# Mutating a minibinder against a YCII-related domain-containing protein

The binder covers a largely β-sheet surface of its target, a YCII-related domain-containing protein, where aromatic and aliphatic side chains lie beside an exposed strand edge. The 71-residue binder pairs its first strand with that edge and lays a helix across the sheet.

Target: MATEQYFIIVPDLPSAPRLAVRPKHFAKISQESPTSLPRTLFGGAYLSSQPTPEATSTPEKWPFAGSSLVLELPAGSGEGAVKEWLKNDPYSTGGVWDWENARIFKFKAGVSNVKELSTGGAAAVATASGDGETEA

Starting binder: QKKLNFYFELEGEDGTILSFSFEYKSPDDIKVDFKVKDKGDGDSELTDEEIAQIIAAMTSFFIAMAEALLS

This is the structural model for those sequences.
Amino acid sequence: MATEQYFIIVPDLPSAPRLAVRPKHFAKISQESPTSLPRTLFGGAYLSSQPTPEATSTPEKWPFAGSSLVLELPAGSGEGAVKEWLKNDPYSTGGVWDWENARIFKFKAGVSNVKELSTGGAAAVATASGDGETEA
Amino acid sequence: QKKLNFYFELEGEDGTILSFSFEYKSPDDIKVDFKVKDKGDGDSELTDEEIAQIIAAMTSFFIAMAEALLS
Repeated sequence: MATEQYFIIVPDLPSAPRLAVRPKHFAKISQESPTSLPRTLFGGAYLSSQPTPEATSTPEKWPFAGSSLVLELPAGSGEGAVKEWLKNDPYSTGGVWDWENARIFKFKAGVSNVKELSTGGAAAVATASGDGETEA
Repeated sequence: QKKLNFYFELEGEDGTILSFSFEYKSPDDIKVDFKVKDKGDGDSELTDEEIAQIIAAMTSFFIAMAEALLS
């Protein structure tokens, strides 16, 4: 089946309860089937600025600003399907993600000096979110 | 010296094309280059704040991915 990948940047709402909702969000992602679509290939939180020197040792005080993630969907799904899938995420239903200001990008091309990243980008991202190293 | 290099082009629905070049040598030696290659149609002009947010999100994402690949 032909697929396509999207890079999503979704900011947090003001006073988002990110840390309280995070266990449900991670549980949802951990239950995604590796053979079913849509699926999350990789994701994480991002910061609005560099932590101050005083804050570098207390990550829970870092200025979390949102999430970035890569989804894989069937080819032809479009950005609407991306939003529909993610609006069911605990971060959406739990009041974390600001969909009015979200940005959705389709991967066009990727090149890296790691072979798994050079075409389709998503293969290396999928490896990073899977069980880890396989035999050489 | 070992390093990871990523280059991605991303397209928004309005036809905006972004490029992101990322070089990771170590936690203390990371280079990022971000460009808006094509602005697309209409009112899709990004503000400086929006660009900073995109750069922060992409940088954090690719640092995490590089560290997972190198671990």

All structures and binding changes here are computed predictions, not measurements. Each step mutates the current lead, initially the starting binder.

## Step 1: E9→L, E11→F, E13→M, E50→K

The predicted effect is strongly unfavorable for binding. In the current lead, binder E9 and E11 pair through their backbones with the target's edge strand, while E11 and helix residue E50 form salt bridges with target K108 and R103. The variant has no reliable placement, and removing both charge pairs may contribute.

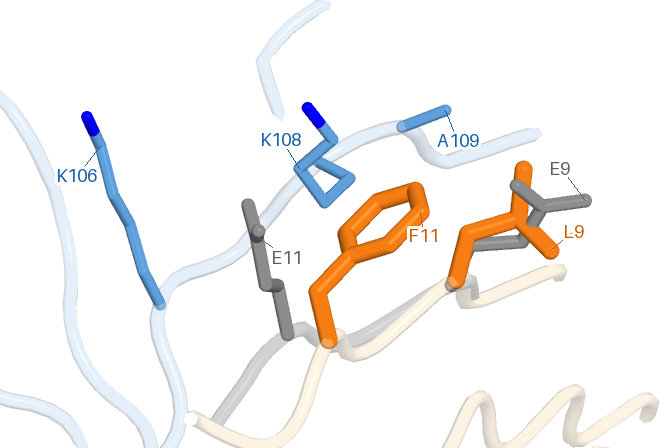
E11→F and E9→L overlaid on the earlier pose near target K106, K108 and A109, with old side chains gray, new ones orange and target residues blue. The close-ups each come from a single predicted structure, whose polar contacts are dashed; only those that persist from model to model count as bonds in the text.

## Step 2: K3→L, E9→M, S60→I, F61→W

On this prediction, these mutations would make binding much weaker. Binder F61 normally sits against target F7, F42, S68, L69 and V70, with neighboring S60 against target Y46. Bulkier side chains might crowd this helix face, but the variant's position is too uncertain to tell.

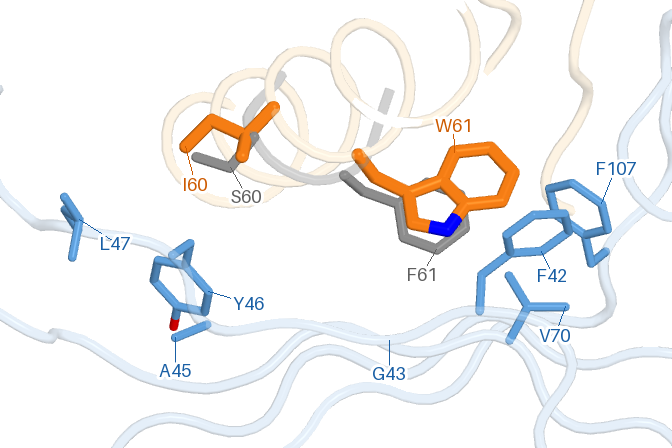
F61→W and S60→I near target F42, Y46 and V70.

## Step 3: N5→Y, F6→R, L10→M, I54→R

The variant shows a large predicted affinity loss, with no dependable pose. Binder F6 lies against target S112 and L117, L10 against target F7, F105 and F107, and I54 against target I9 and R103. The arginines plausibly bring charge into hydrophobic contacts, one beside an already positive residue.

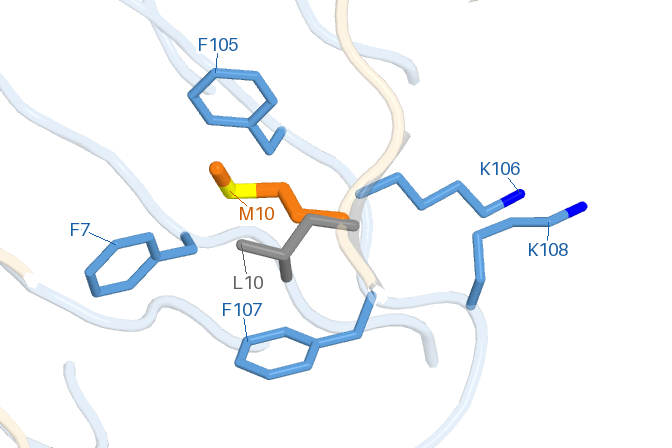
L10→M overlaid on the earlier pose near target F7, F105 and F107.

## Step 4: E11→Y, E13→K, M58→F

This binder is predicted to underperform the current lead badly, and its placement is unresolved. Lysine at loop position 13 could relieve repulsion from target E79, but tyrosine cannot keep the salt bridge to target K108. Phenylalanine also adds bulk where binder M58 meets target F7.

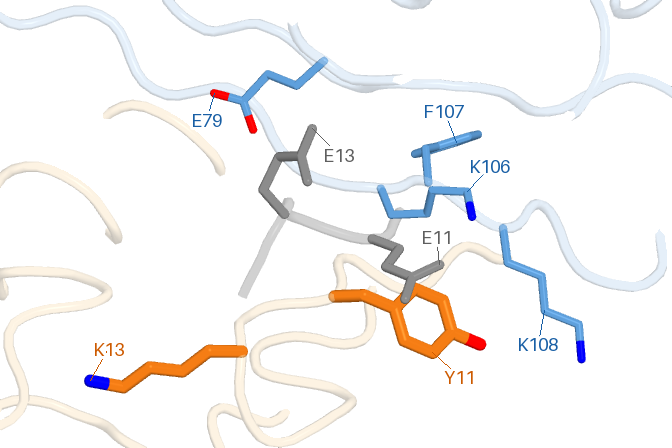
E11→Y and E13→K near target E79, K106 and K108.

## Step 5: I54→D, A64→G, M65→L

The modelled complex binds more tightly than the current lead's. All three mutations lie in the helix. Binder D54 keeps isoleucine's contact with target I9 and makes a salt bridge with target R103. G64 gives up alanine's contact with target F42, while L65 retains F42 and trades target V125 for L117.

Binder S60 gains a hydrogen bond to the backbone of target L47, F61 exchanges target L69 and V70 for G43 and G44, and binder E13 loses its hydrogen bond to target E79. The new charge pair is a plausible benefit, though no mutation is isolated. All three carry forward.

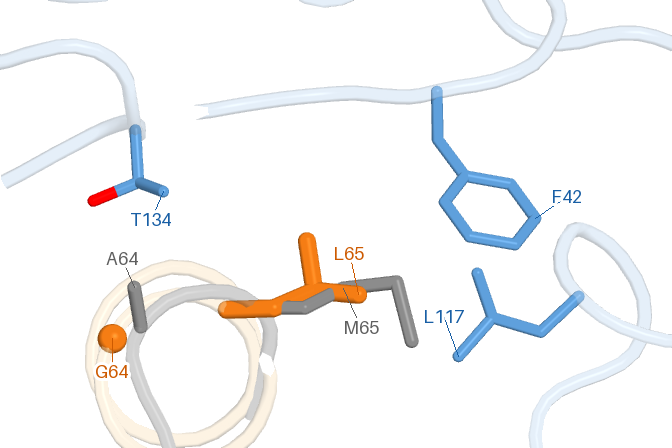
M65→L and A64→G near target F42 and L117, with the old binder overlaid on the new pose.

## Step 6: L46→F, A57→M, L65→Y

Relative to the current lead, this variant is expected to bind far worse. Binder loop residue 46 loses its marginal contact with target R103, and Y65 keeps target F42 but swaps L117 for A126. M57 still meets target I9 and Y46, yet binder S60 no longer rests against Y46. The larger side chains may disturb how the helix sits.

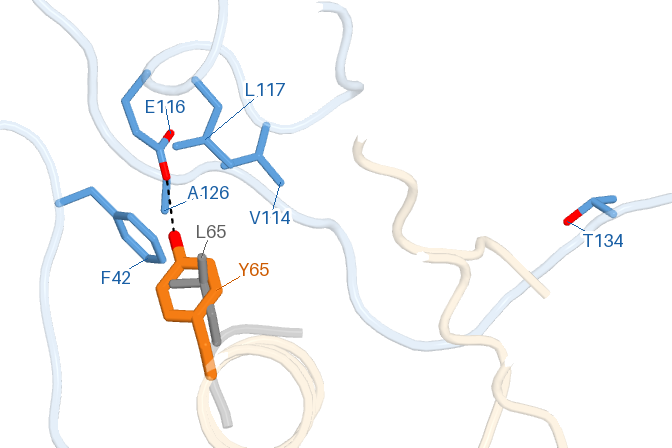
L65→Y near target F42, L117 and A126.

## Step 7: L10→W, E11→D, D54→N, F62→A

The computed effect is very unfavorable for binding, and no clear docking emerges. Tryptophan enlarges binder position 10 among the target's phenylalanines, while alanine removes the ring that meets target F7 and F42. The other mutations shorten the acid facing target K108 and neutralize the one facing R103. Any could matter.

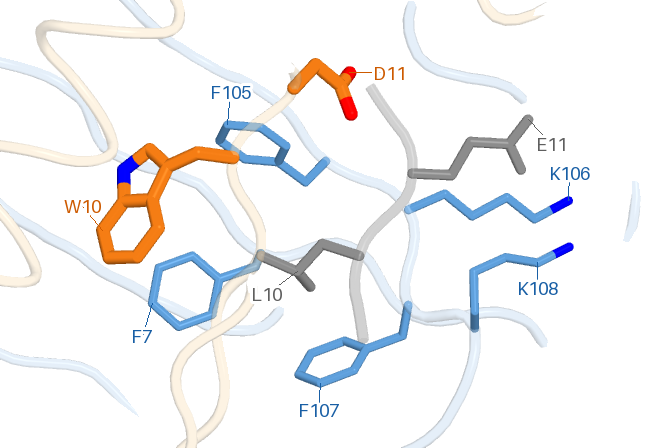
L10→W and E11→D overlaid on the earlier pose near target F105, F107 and K108.

## Step 8: E9→M, L10→F, F61→E

These mutations would weaken binding sharply, on this prediction. Binder F61 covers target F7, F42, G43, G44 and S68, a mostly nonpolar patch where glutamate would probably be costly to bury. Without a trustworthy pose, that effect cannot be separated from the two strand mutations.

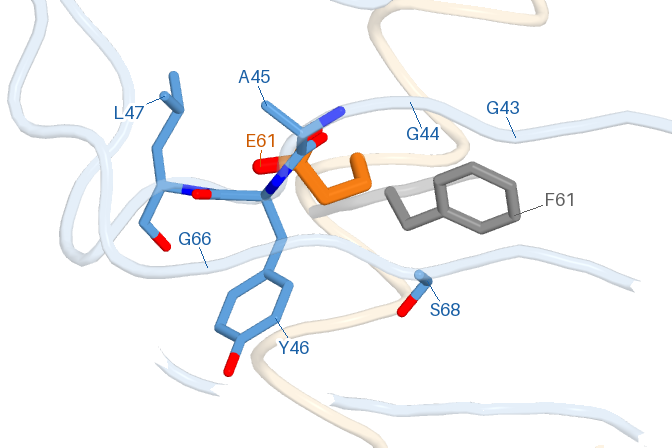
F61→E overlaid on the earlier pose near target G43, G44 and S68.

## Step 9: L4→E, D54→E, A57→S

Predicted affinity falls steeply, and the binder finds no convincing position. Binder L4 contacts target V114, and A57 contacts target I9 and Y46, so both mutations put polar groups against hydrophobic partners. Position 54 keeps its charge but gains length, which may alter its fit to target R103.

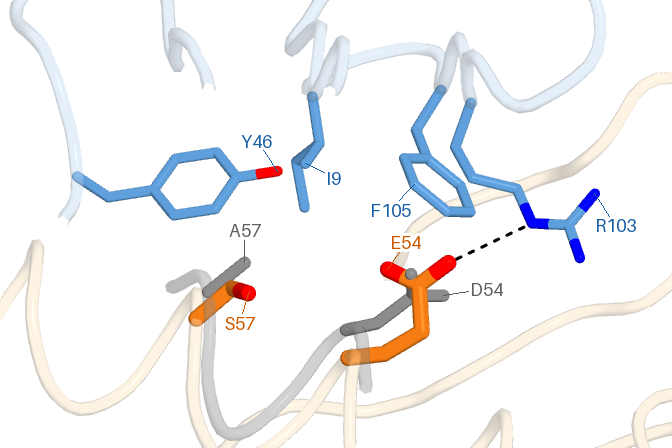
D54→E and A57→S near target I9, Y46 and R103.

## Step 10: D54→V, S60→M, F61→T

This binder falls far short of the current lead in the prediction, and its pose shifts. Binder V54 keeps target I9 but loses the R103 salt bridge. M60 touches target Y46 and L47 without serine's hydrogen bond. T61 retains target F7 and F42 and hydrogen-bonds to S68, but leaves G43 and G44. The new contacts apparently do not compensate.

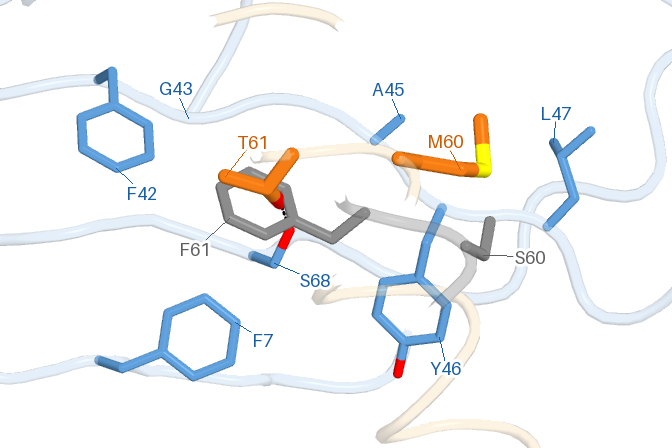
F61→T and S60→M near target F42, Y46, L47 and S68.

## Step 11: F8→A, G64→A, L65→M

The modelled complex binds less tightly than the current lead's. Binder A8 still touches target F107, A64 finds no lasting partner, and M65 keeps target F42 but loses L117. The hydrogen bond from binder S60 to target L47 and the contact of binder F61 with target G44 also disappear. Both arrived in step 5, suggesting that positions 64 and 65 help seat the helix.

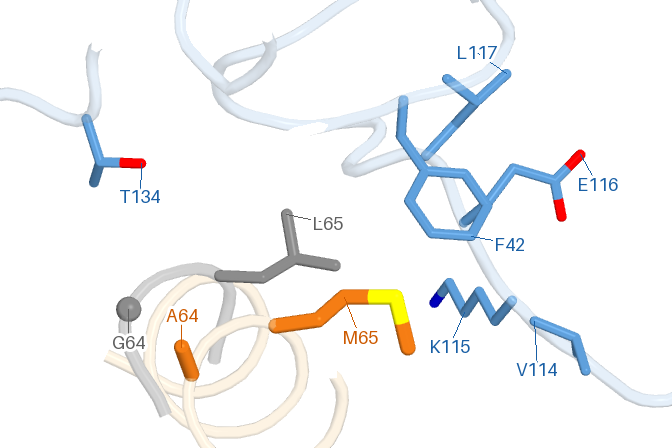
L65→M and G64→A near target F42 and L117.

## Step 12: E9→F, E11→L, F62→H, A68→S

Against the current lead, this variant is expected to bind much worse, and its docking is uncertain. Leucine cannot form the salt bridge of binder E11 with target K108, and histidine is a more polar partner for target F7 and F42. Binder A68 has no regular target contact to lose.

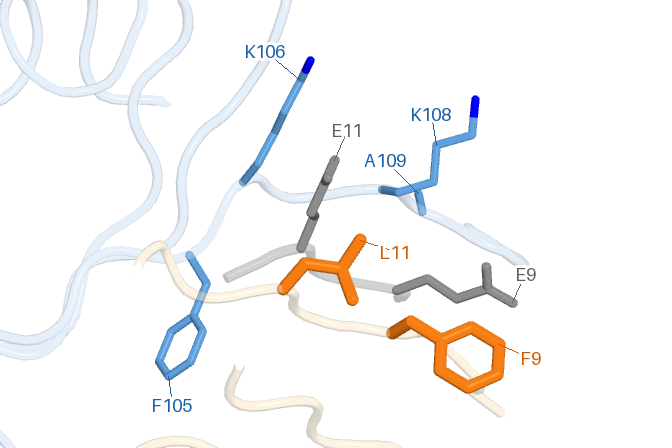
E11→L and E9→F near target K106, K108 and A109.

## Step 13: Q1→S, N5→D, F8→A, G12→A

The predicted effect is favorable for binding. Binder D5 preserves the backbone hydrogen bonds with target S112 and N113 and adds close contact with N113. A12 rests against target F105, which glycine only grazes. A8 retains target F107, and position 1 stays clear of the interface.

Binder Y7, E9 and D54 gain contacts with target V111, A109 and F105, respectively, while binder F6 loses target S112. A snugger strand pairing may explain the result. F8→A also appears in the losing step 11, so its own effect is unclear. All four mutations carry forward.

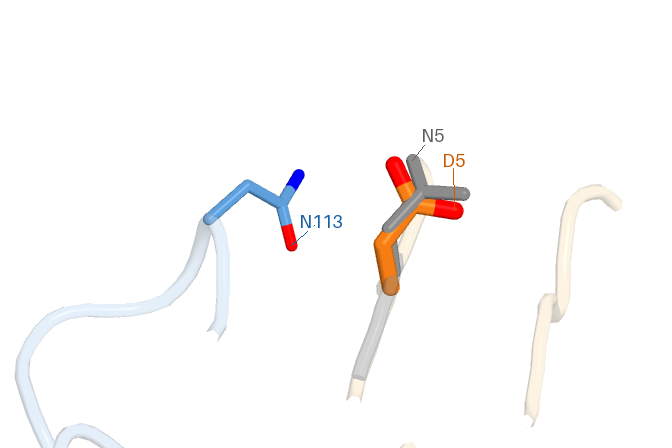
N5→D beside target N113.

## Step 14: K3→P, E50→K, A57→I

On this prediction, these mutations would make binding weaker. Binder P3 keeps the backbone hydrogen bond to target N113, and I57 keeps target I9 and Y46. K50 loses contact with target R103, consistent with charge repulsion. The pose shifts, separating binder F6, Y7 and S60 from target F42, V111 and Y46, respectively.

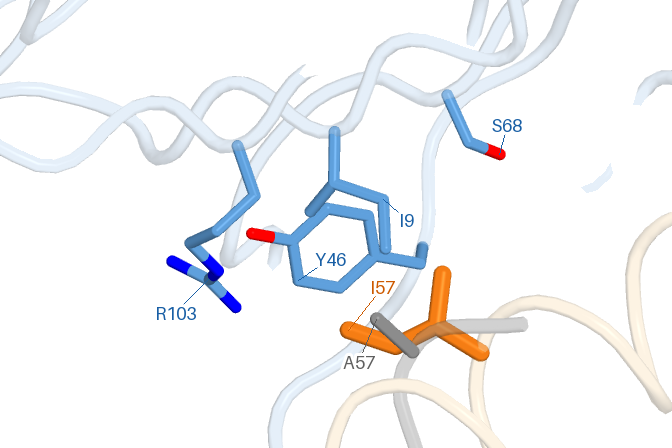
A57→I near target I9 and Y46.

## Step 15: E11→D, L18→H, D54→F

The variant shows a major loss of predicted affinity, with no credible pose. Binder L18, on the second strand, contacts target F105, where histidine may be too polar. Phenylalanine eliminates the salt bridge to target R103, and the shortened acid at position 11 may struggle to reach target K108.

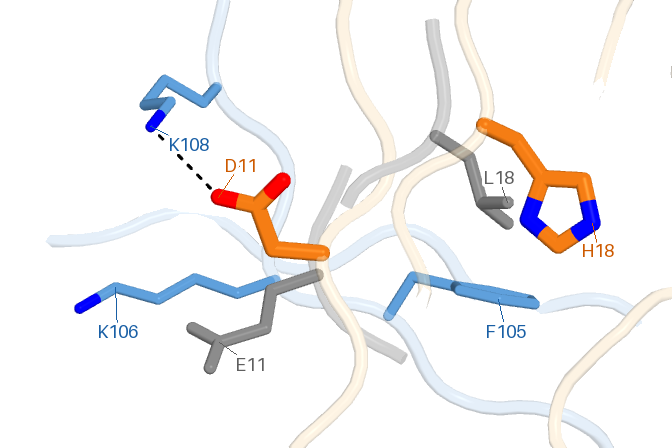
E11→D and L18→H near target F105, K106 and K108.

## Step 16: D5→N, F61→I, L65→M

This binder is predicted to trail the current lead by a wide margin. Binder N5 keeps the backbone hydrogen bonds but loses the extra contact with target N113. I61 no longer reaches target F7, although M65 adds target L117 and binder E13 gains a salt bridge with target K83. Losing the aromatic ring may contribute, but the contacts do not clearly explain so large a drop.

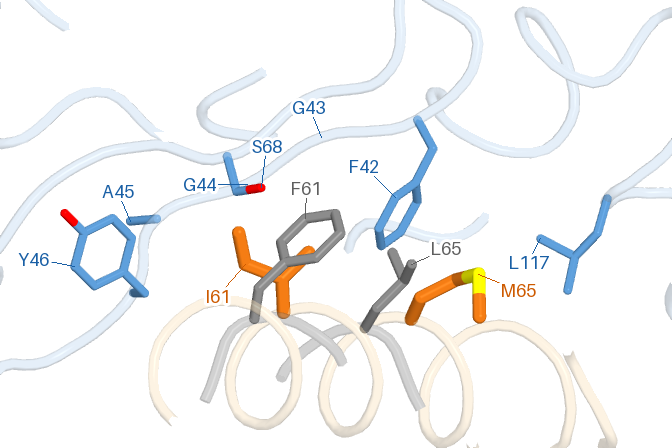
F61→I and L65→M near target F42, S68 and L117.

## What this target wants from a binder

The best design comes from step 13 and is predicted to bind far better than the start, with a confidently modelled interface. It carries Q1→S, N5→D, F8→A, G12→A, I54→D, A64→G and M65→L.

Final binder: SKKLDFYAELEAEDGTILSFSFEYKSPDDIKVDFKVKDKGDGDSELTDEEIAQDIAAMTSFFIGLAEALLS

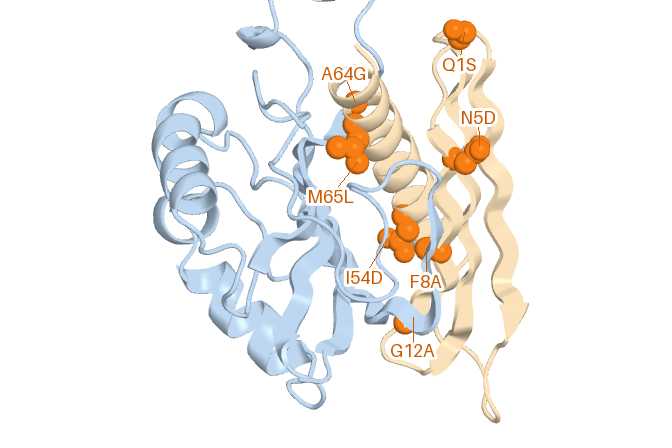
The whole final complex, with the target pale blue, the binder pale orange and side chains differing from the start as orange spheres.

Because every step combines mutations, individual preferences remain inferences. The predictions favor a strand whose backbone, at binder positions 5, 7, 9 and 11, pairs with the target edge from K106 to N113. Hydrophobic binder residues L4, F6, L10, A12 and L18 cover the adjoining surface, including target F105, F107, V114 and L117. Alanine suffices at position 8.

On the helix, the predictions favor aromatic F61 and F62 over target F7 and F42, small A57 and S60 beside target Y46, and G64 together with L65. Acids suit the target's basic residues, with binder E11 facing K108, and binder E50 and D54 facing R103.

The changes to avoid, on these predictions, are positive charge near target R103, polar groups in the hydrophobic contacts, extra bulk at binder positions 10 and 57, and replacement of binder E11, D54 or F61, even by similar residues.